# Interface edits in a minibinder against a STAS/SEC14 domain protein

## The starting design

The starting design was a 64-residue minibinder with a proline-rich N-terminal loop and two helices, directed at a STAS/SEC14 domain-containing protein from *Celeribacter baekdonensis*. All structures and binding effects described here were computed, and none was measured.

Target sequence: MIRIDTLNDTALAVTLEGNITSDDIKVVETALEPMLQRPAPYGLMVDLTGFSDFTAGALFEDFRYEMSLIRRWNEFHHMSIVTDRNWVGTWVGMIQPLFPKIEIKLFGPDQRAEARAFAASVTSAPVT

Starting binder sequence: PPPPGMLGAIASVQRAFRENPGLSPAEQDRVVRESALHYPAIVLDEMRRAAAIERGEDPDAAAN

This is the structural model for those sequences.
Amino acid sequence: MIRIDTLNDTALAVTLEGNITSDDIKVVETALEPMLQRPAPYGLMVDLTGFSDFTAGALFEDFRYEMSLIRRWNEFHHMSIVTDRNWVGTWVGMIQPLFPKIEIKLFGPDQRAEARAFAASVTSAPVT
Amino acid sequence: PPPPGMLGAIASVQRAFRENPGLSPAEQDRVVRESALHYPAIVLDEMRRAAAIERGEDPDAAAN
């Protein structure tokens, strides 16, 4: 199952729960379409904490959709990843240099408010 | 969507851990790091396959 929360006109929060099917991926595609018609940049939160696995169909559908956006993926400037798996942070940290225009931050399950705020702040000036 | 191929790579590591529950922390760390070191090749291959699909070609044939 996937749950979608609209954070603002240019930011979505996506929560993955249980086994993710191709129909679940299509829910994400449908939710993203209105946002993608607005001017970039965009923010995205992905909560991986509750997911168990992806079906082969879900992985294929996700890959197909990601490739349809290949020329636009640098338009996602803020990405929040919520996870309780420390190894995800290691993995992301090693691939981060390949995507210098995308700021990817990891958050624990008790930091979802911060994760949402980071994704939603993609159009705001940074403040301390 | 996350960077192309990222969710597939993360799912593959998670499946490897599920299928090999006896991995030590050091072995788990090696699996994660090897996945990340091979990510650029994975992304390039997926981009080649996607370009083949856009041209109406067989993506597996274009993998060569």

The binder lay across a largely hydrophobic surface. Helix 1 rested on the target's Leu48, Trp87 and Trp91 and made polar contacts with its Ser52, Asp53 and Arg85. Helix 2 ran from the same tryptophans past the target's Met94 and Leu98 to its Phe63 and Met67, while the N-terminal loop lay near the target's Glu66 and Trp73. Each trial edited the binder and was compared with the best design so far, the incumbent.

## Helix 1 and the N-terminal loop

Trial 1 tested Q14M. The binder's Gln14 had packed against the target's Phe51 and Trp87 and hydrogen-bonded to its Arg85 and Ser52 backbone. Predicted binding was essentially unchanged, and the edit was not kept. Met14 lay against the same residues without hydrogen bonds, so nonpolar packing may have offset their loss.

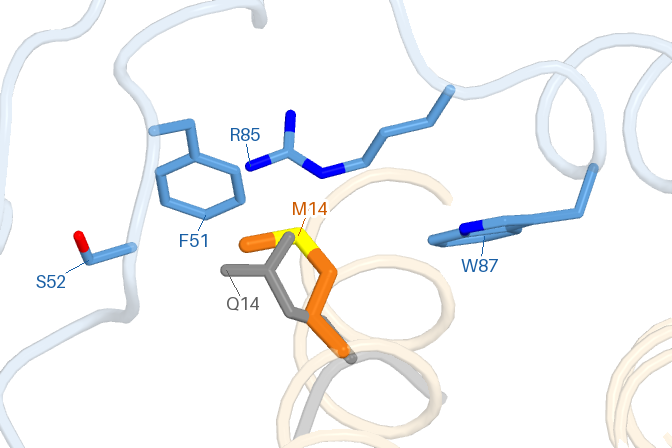
Q14M with target Phe51, Ser52, Arg85 and Trp87; close-ups show the old side chain in gray, the new one in orange and target residues in blue. These views use one predicted model apiece and draw its polar contacts as dashes; a bond that most other predictions lack is treated as absent in the text.

Trial 2, R18L, replaced an arginine that formed a salt bridge with the target's Asp53 and a hydrogen bond to its Ser52 backbone. The variant came out ahead in the prediction and became the incumbent. Leu18 only grazed Ser52, so its own contacts did not explain the gain. Elsewhere, the binder's N-terminal loop shifted toward the target's Phe60 and Phe63, and its Met6 gained a backbone hydrogen bond to the target's Glu66.

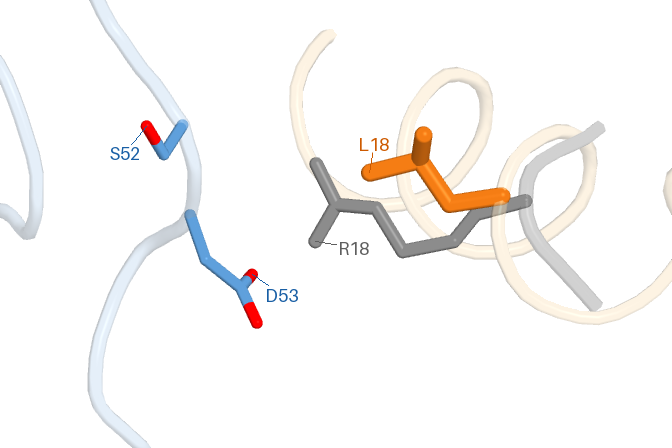
R18L beside target Ser52 and Asp53.

Trial 3 combined G8R+I10M+A51L. The binder's Gly8 had made a backbone hydrogen bond to the target's Asp62, Ile10 had nestled among its Leu48, Phe51, Trp87 and Trp91, and Ala51 had brushed its Arg71. The set was predicted to impair binding and was dropped. No reliable bound arrangement emerged. Reshaping the enclosed isoleucine was one plausible cause, but the edits could not be separated.

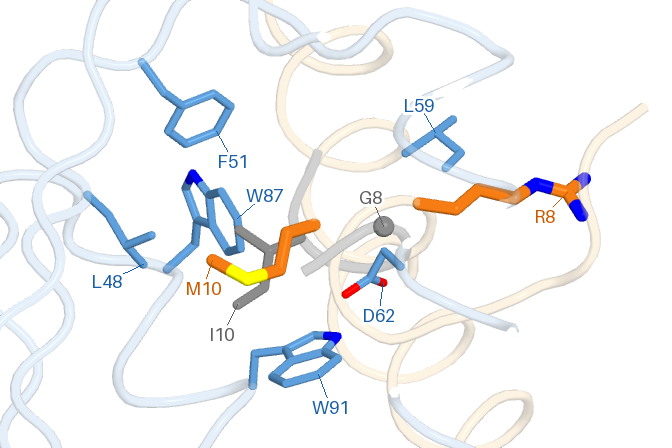
I10M and G8R with target Leu48, Phe51, Asp62, Trp87 and Trp91.

Trial 4 made L7H+I10V+E46V. Besides Ile10 in its pocket, it changed Leu7, which contacted the target's Phe54, Asp62 and, by a backbone hydrogen bond, Glu66, and Glu46, which lay on the target's Phe63 and Met67. Predicted binding was greatly reduced, and the incumbent stayed. The variant's placement was uncertain; a more polar residue at 7 and smaller ones at 10 and 46 may have thinned the packing.

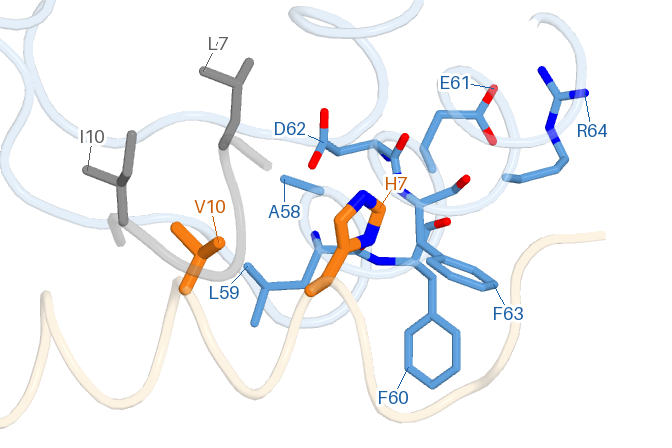
I10V and L7H, overlaid on the incumbent's pose, with target residues Ala58 to Arg64.

In trial 5, P4D replaced a loop proline that made only glancing contact with the target's Phe63. The edit was computed to be strongly unfavorable and was discarded. The model could not place the binder reliably. So light a contact did not account for this, though proline may have held the loop in shape.

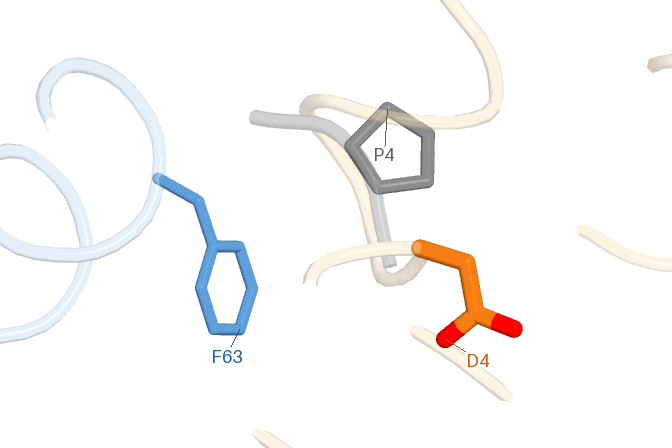
P4D, overlaid on the incumbent's pose, near target Phe63.

## Helix 2 and its neighbors

Trial 6 introduced P40M, at a helix 2 proline that rested on the target's Ile95. It was expected to enhance affinity and was carried forward. Met40 reached both Ile95 and Leu98 of the target, although the binder's Leu7 and Gly8 lost backbone hydrogen bonds and its Tyr39 left the target's Phe99. The longer nonpolar side chain probably covered this patch better, and removing proline may have steadied the helix.

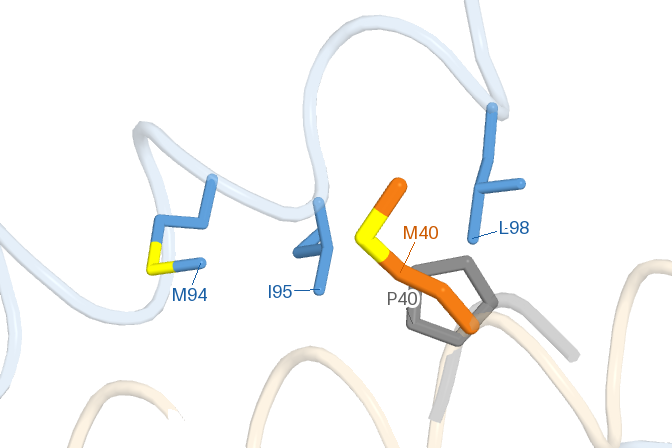
P40M with target Met94, Ile95 and Leu98.

Trial 7, M47R, changed a methionine packed against the target's Ile70. The variant came out far behind in the prediction and was set aside. It had no well-defined position on the target, so contacts offered no explanation. Arginine was apparently a poor match for the surroundings this incumbent provided.

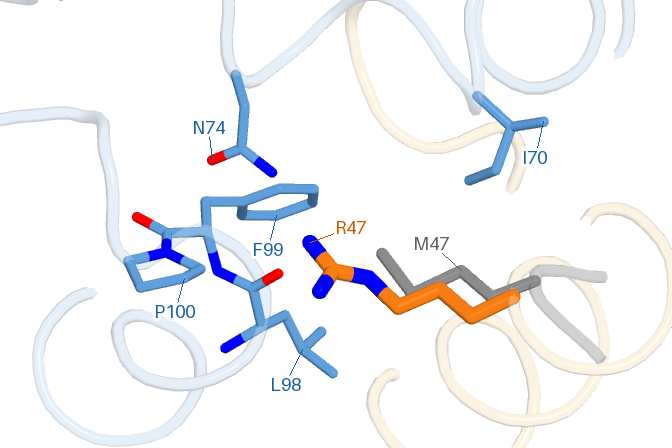
M47R, overlaid on the incumbent's pose, with target Ile70, Asn74, Leu98, Phe99 and Pro100.

Trial 8 joined P3K+Q14L+E46Y. Pro3 had touched the target's Phe63 and Glu46 its Met67, while Gln14 had packed on its Phe51 and hydrogen-bonded to Arg85 and the Phe51 and Ser52 backbone. Predicted binding stayed about level, so none of these edits was adopted here. Lys3 kept the Phe63 contact, Tyr46 spread over the target's Phe63, Met67 and Ile70, and Leu14 packed on its Phe51, Arg85 and Trp87. Added packing may have balanced the lost hydrogen bonds.

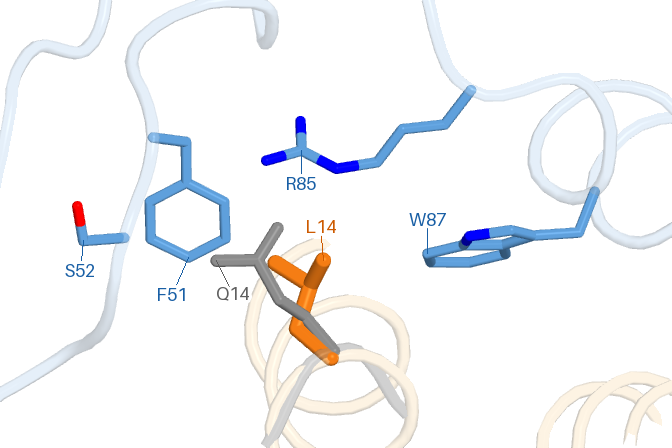
Q14L with target Phe51, Ser52, Arg85 and Trp87.

Trial 9 tested P4Y+L7K+V32S. Pro4 had skimmed the target's Phe63, Leu7 had lain on its Phe54 and Asp62, and Val32 on its Trp87, Thr90 and Trp91. These edits were expected to reduce affinity sharply and were not retained. No dependable complex was obtained. Polar replacements at two hydrophobic contacts and the loss of Pro4 could each have contributed.

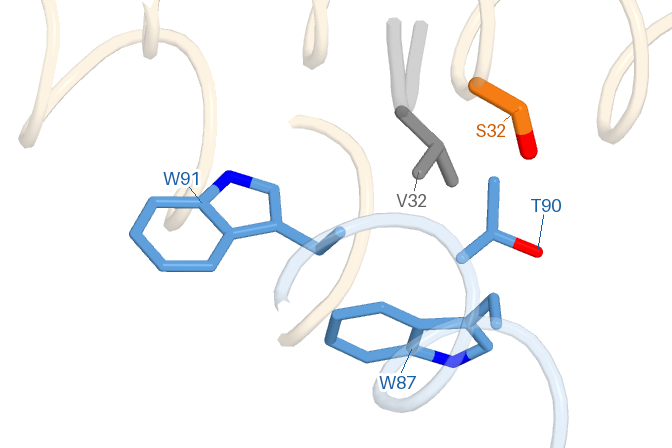
V32S, overlaid on the incumbent's pose, with target Trp87, Thr90 and Trp91.

Trial 10 regrouped earlier edits as P3K+E46Y+M47R, at residues touching the target's Phe63, Met67 and Ile70, respectively. Predicted binding was improved, and all three entered the incumbent. Lys3 stayed on Phe63, Tyr46 covered Phe63, Met67 and Ile70, and Arg47 lay along Ile70 while hydrogen-bonding to the target's Leu98 backbone. Because M47R alone had fared so poorly, its effect appeared to depend on its companions. The neighboring tyrosine may have helped position the arginine, though Lys3 could also have mattered.

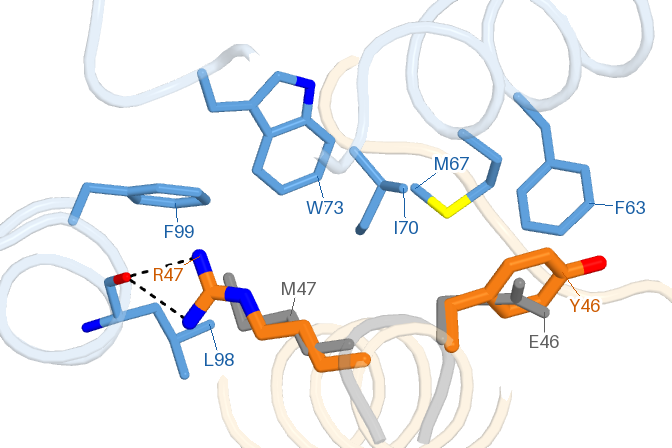
M47R and E46Y with target Phe63, Met67, Ile70, Trp73, Leu98 and Phe99.

## The N-terminus and the face of helix 1

In trial 11, I10E altered the isoleucine enclosed by the target's Leu48, Phe51, Trp87 and Trp91. It was predicted to impair binding severely and was rejected. The binder found no convincing placement, probably because a carboxylate is costly to bury among nonpolar groups. Together with the methionine and valine variants, this suggested a pocket selective for both shape and hydrophobicity, though only this trial isolated the position.

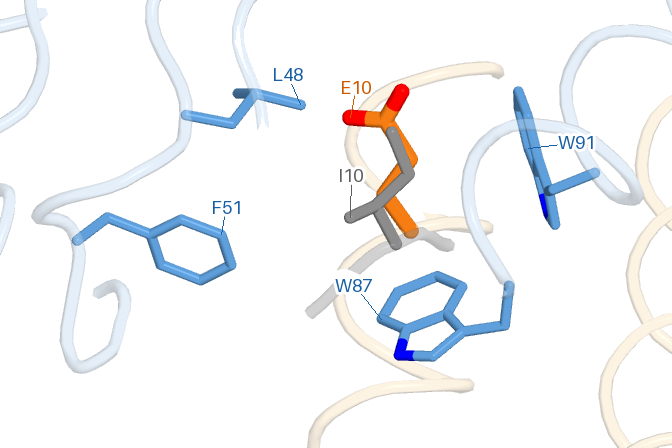
I10E, overlaid on the incumbent's pose, with target Leu48, Phe51, Trp87 and Trp91.

Trial 12, P1Q, changed the binder's first residue, which by then had no persistent target contact. Predicted binding was effectively unchanged, and proline remained. Gln1 also stayed clear of the target, consistent with a tolerant terminus.

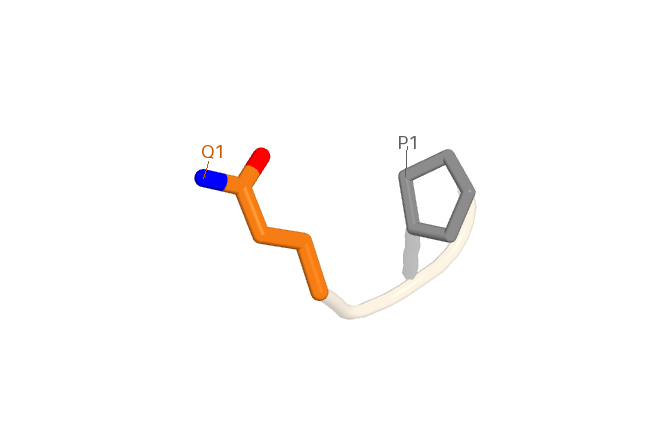
P1Q, with no target residue near enough to be drawn.

Trial 13 comprised Q14R+R15Q+R47A. Gln14 had contacted the target's Phe51, Ser52 and Arg85, Arg15 had paired with its Asp53, and Arg47 had engaged its Ile70 and Leu98 backbone. The combination was computed to be highly unfavorable and was dropped. Arg14 took over the Asp53 salt bridge but did not bond to Arg85, Gln15 made no lasting contact, and Ala47 scarcely reached Ile70. The binder's Ile10 also left the target's Trp91. Relocating the salt bridge apparently could not offset the combined losses.

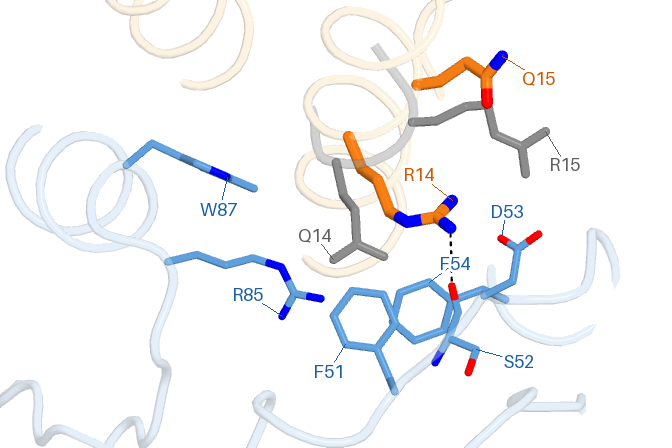
Q14R and R15Q with target Phe51, Ser52, Asp53, Arg85 and Trp87.

Trial 14 placed A11E at an alanine lying against the target's Phe51 and Phe54. Predicted binding was markedly reduced, and Ala11 was kept. Glu11 still touched Phe54 but sat close to the target's Asp53, and the binder lost its Lys3 contact with Phe63 and its Ile10 contact with Trp91. Repulsion between the carboxylates probably disturbed the seating of helix 1.

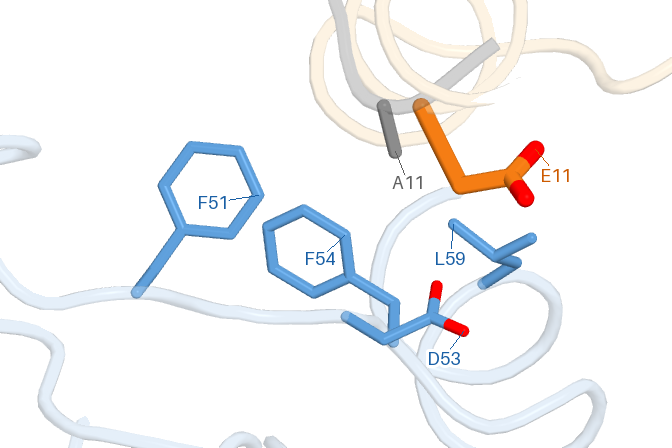
A11E with target Phe51, Asp53, Phe54 and Leu59.

Trial 15 applied M6D+L7I+A36L. Met6 had packed on the target's Trp91 and made a backbone hydrogen bond to its Glu66, Leu7 had touched its Phe54 and Asp62, and Ala36 had sat against its Trp91 and Met94. The variant fell well behind in the prediction and was abandoned. Its binding mode was unresolved. An acid near Glu66, altered branching at 7 and crowding at 36 were all possible causes.

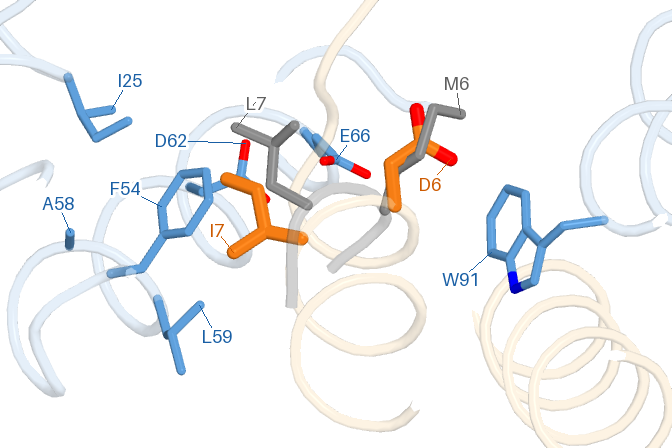
L7I and M6D, overlaid on the incumbent's pose, with target Phe54, Asp62, Glu66 and Trp91.

## The interface rim and helix flanks

Trial 16 tested L18R+L37R+I53E. The binder's Leu18 and Ile53 had no stable target contacts, while its Leu37 lay on the target's Met94. The set was computed to be favorable and became the incumbent. Arg18 restored the salt bridge to the target's Asp53, Glu53 formed one with the target's Arg71, and Arg37 barely reached Met94. Helix 1 lost some packing on the target's Phe51 and Phe54. Charge pairing at the rim was a plausible benefit, but the earlier gain from R18L cautioned against crediting Arg18 itself.

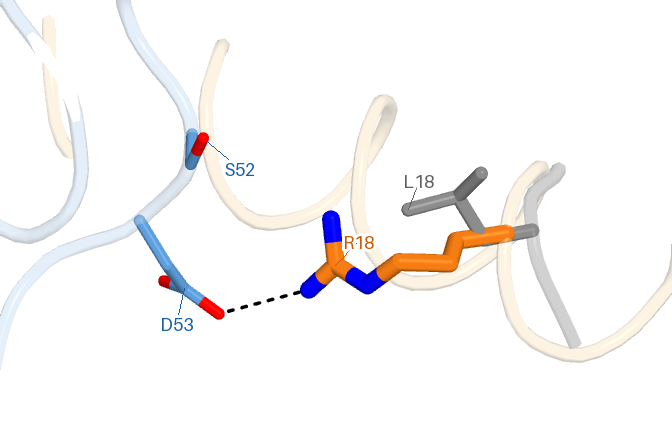
L18R beside target Ser52 and Asp53.

Trial 17, I42N, replaced an isoleucine packed against the target's Phe63. It was expected to reduce affinity substantially and was not kept. Asn42 made no sustained contact. Amid other gains and losses, the binder's Tyr39 lost its hydrogen bond to the target's Glu66 and Ile10 left the target's Leu48. A short polar amide was probably poor cover for the phenyl ring.

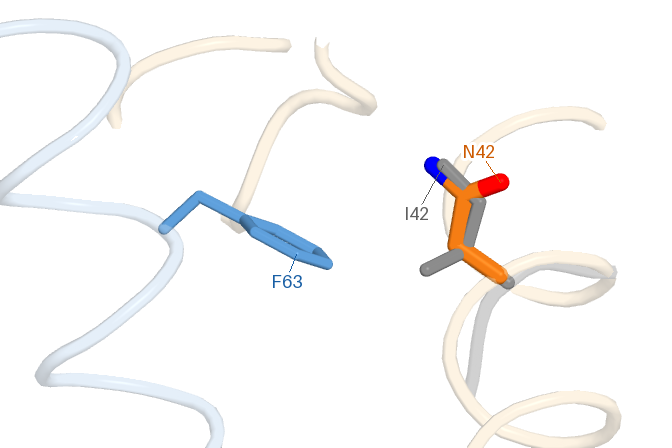
I42N near target Phe63.

In trial 18, A9R changed an alanine resting on the target's Trp91. The edit was predicted to impair binding greatly, so alanine stayed. Arg9 still touched Trp91, but the binder's Pro2, Ile10 and Val43 lost the target's Leu59, Leu48 and Phe99, respectively, while helix 1 gained contacts with its Phe51 and Asp53. The bulky, charged side chain may have nudged the binder out of position.

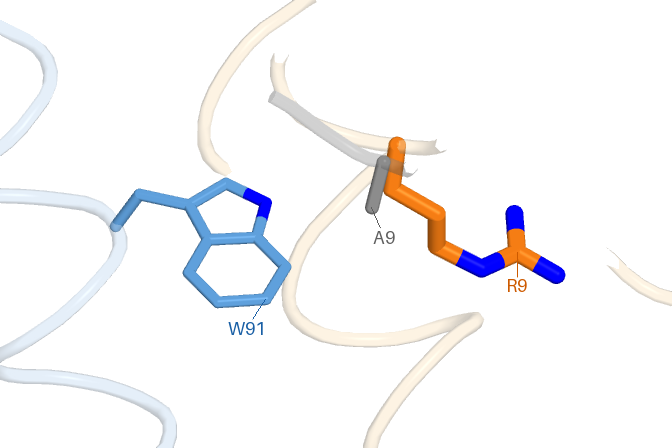
A9R beside target Trp91.

Trial 19 tested L44M, at a leucine touching the target's Leu98. Predicted binding was about the same, and the incumbent stood. Met44 made only faint contact with Leu98, suggesting that this position tolerated looser nonpolar packing.

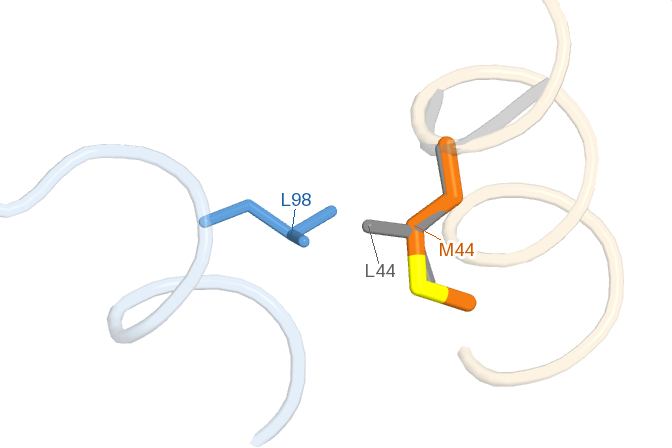
L44M near target Leu98.

## The resulting design

The best design was the trial 16 variant, which carried P3K+L37R+P40M+E46Y+M47R+I53E, with position 18 returned to its original arginine. It came out far ahead of the start in the prediction, and its interface was modelled with confidence.

Final binder sequence: PPKPGMLGAIASVQRAFRENPGLSPAEQDRVVRESARHYMAIVLDYRRRAAAEERGEDPDAAAN

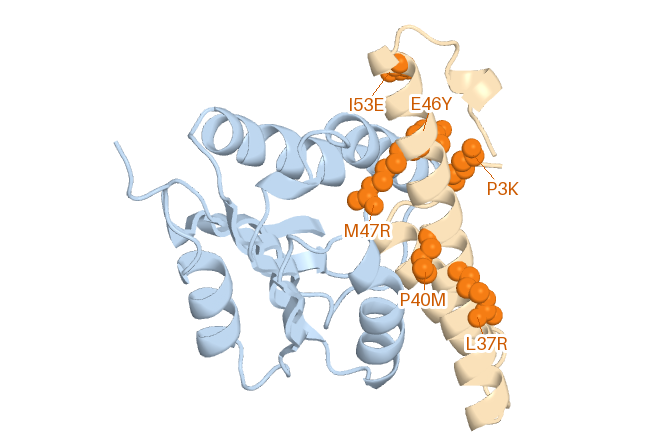
The whole final complex, with the target in pale blue, the binder in pale orange and side chains that differ from the start as orange spheres.

## What the target wanted from a binder

The predictions favored close nonpolar packing at the center. The binder's Ile10 filled the pocket by the target's Leu48, Trp87 and Trp91, Ile42 covered its Phe63, and Met40 spanned its Ile95 and Leu98. Alanine suited binder position 9, against Trp91, and position 11, near Phe51. The binder's Met6, Leu7, Val32 and Ala36 extended this surface, although they were edited only in combinations. Its Tyr39, never edited, lay against the target's Trp91, Ile95 and Phe99 and hydrogen-bonded to Glu66.

At the rim, the predictions favored a design with complementary charges: binder Arg15 and Arg18 facing the target's Asp53, and binder Glu53 and Glu54 facing its Arg71. Tyr46 on the target's Phe63 and Met67 and Arg47 at its Leu98 backbone were favored as a set with Lys3. Binder positions 1, 14 and 44 tolerated glutamine, methionine and methionine, respectively.

The changes to avoid, by these predictions, were a charged residue at binder position 10, a polar one at 42, a bulky charged one at 9, an acid at 11 beside the target's Asp53, replacement of Pro4, and Arg47 without its companion edits.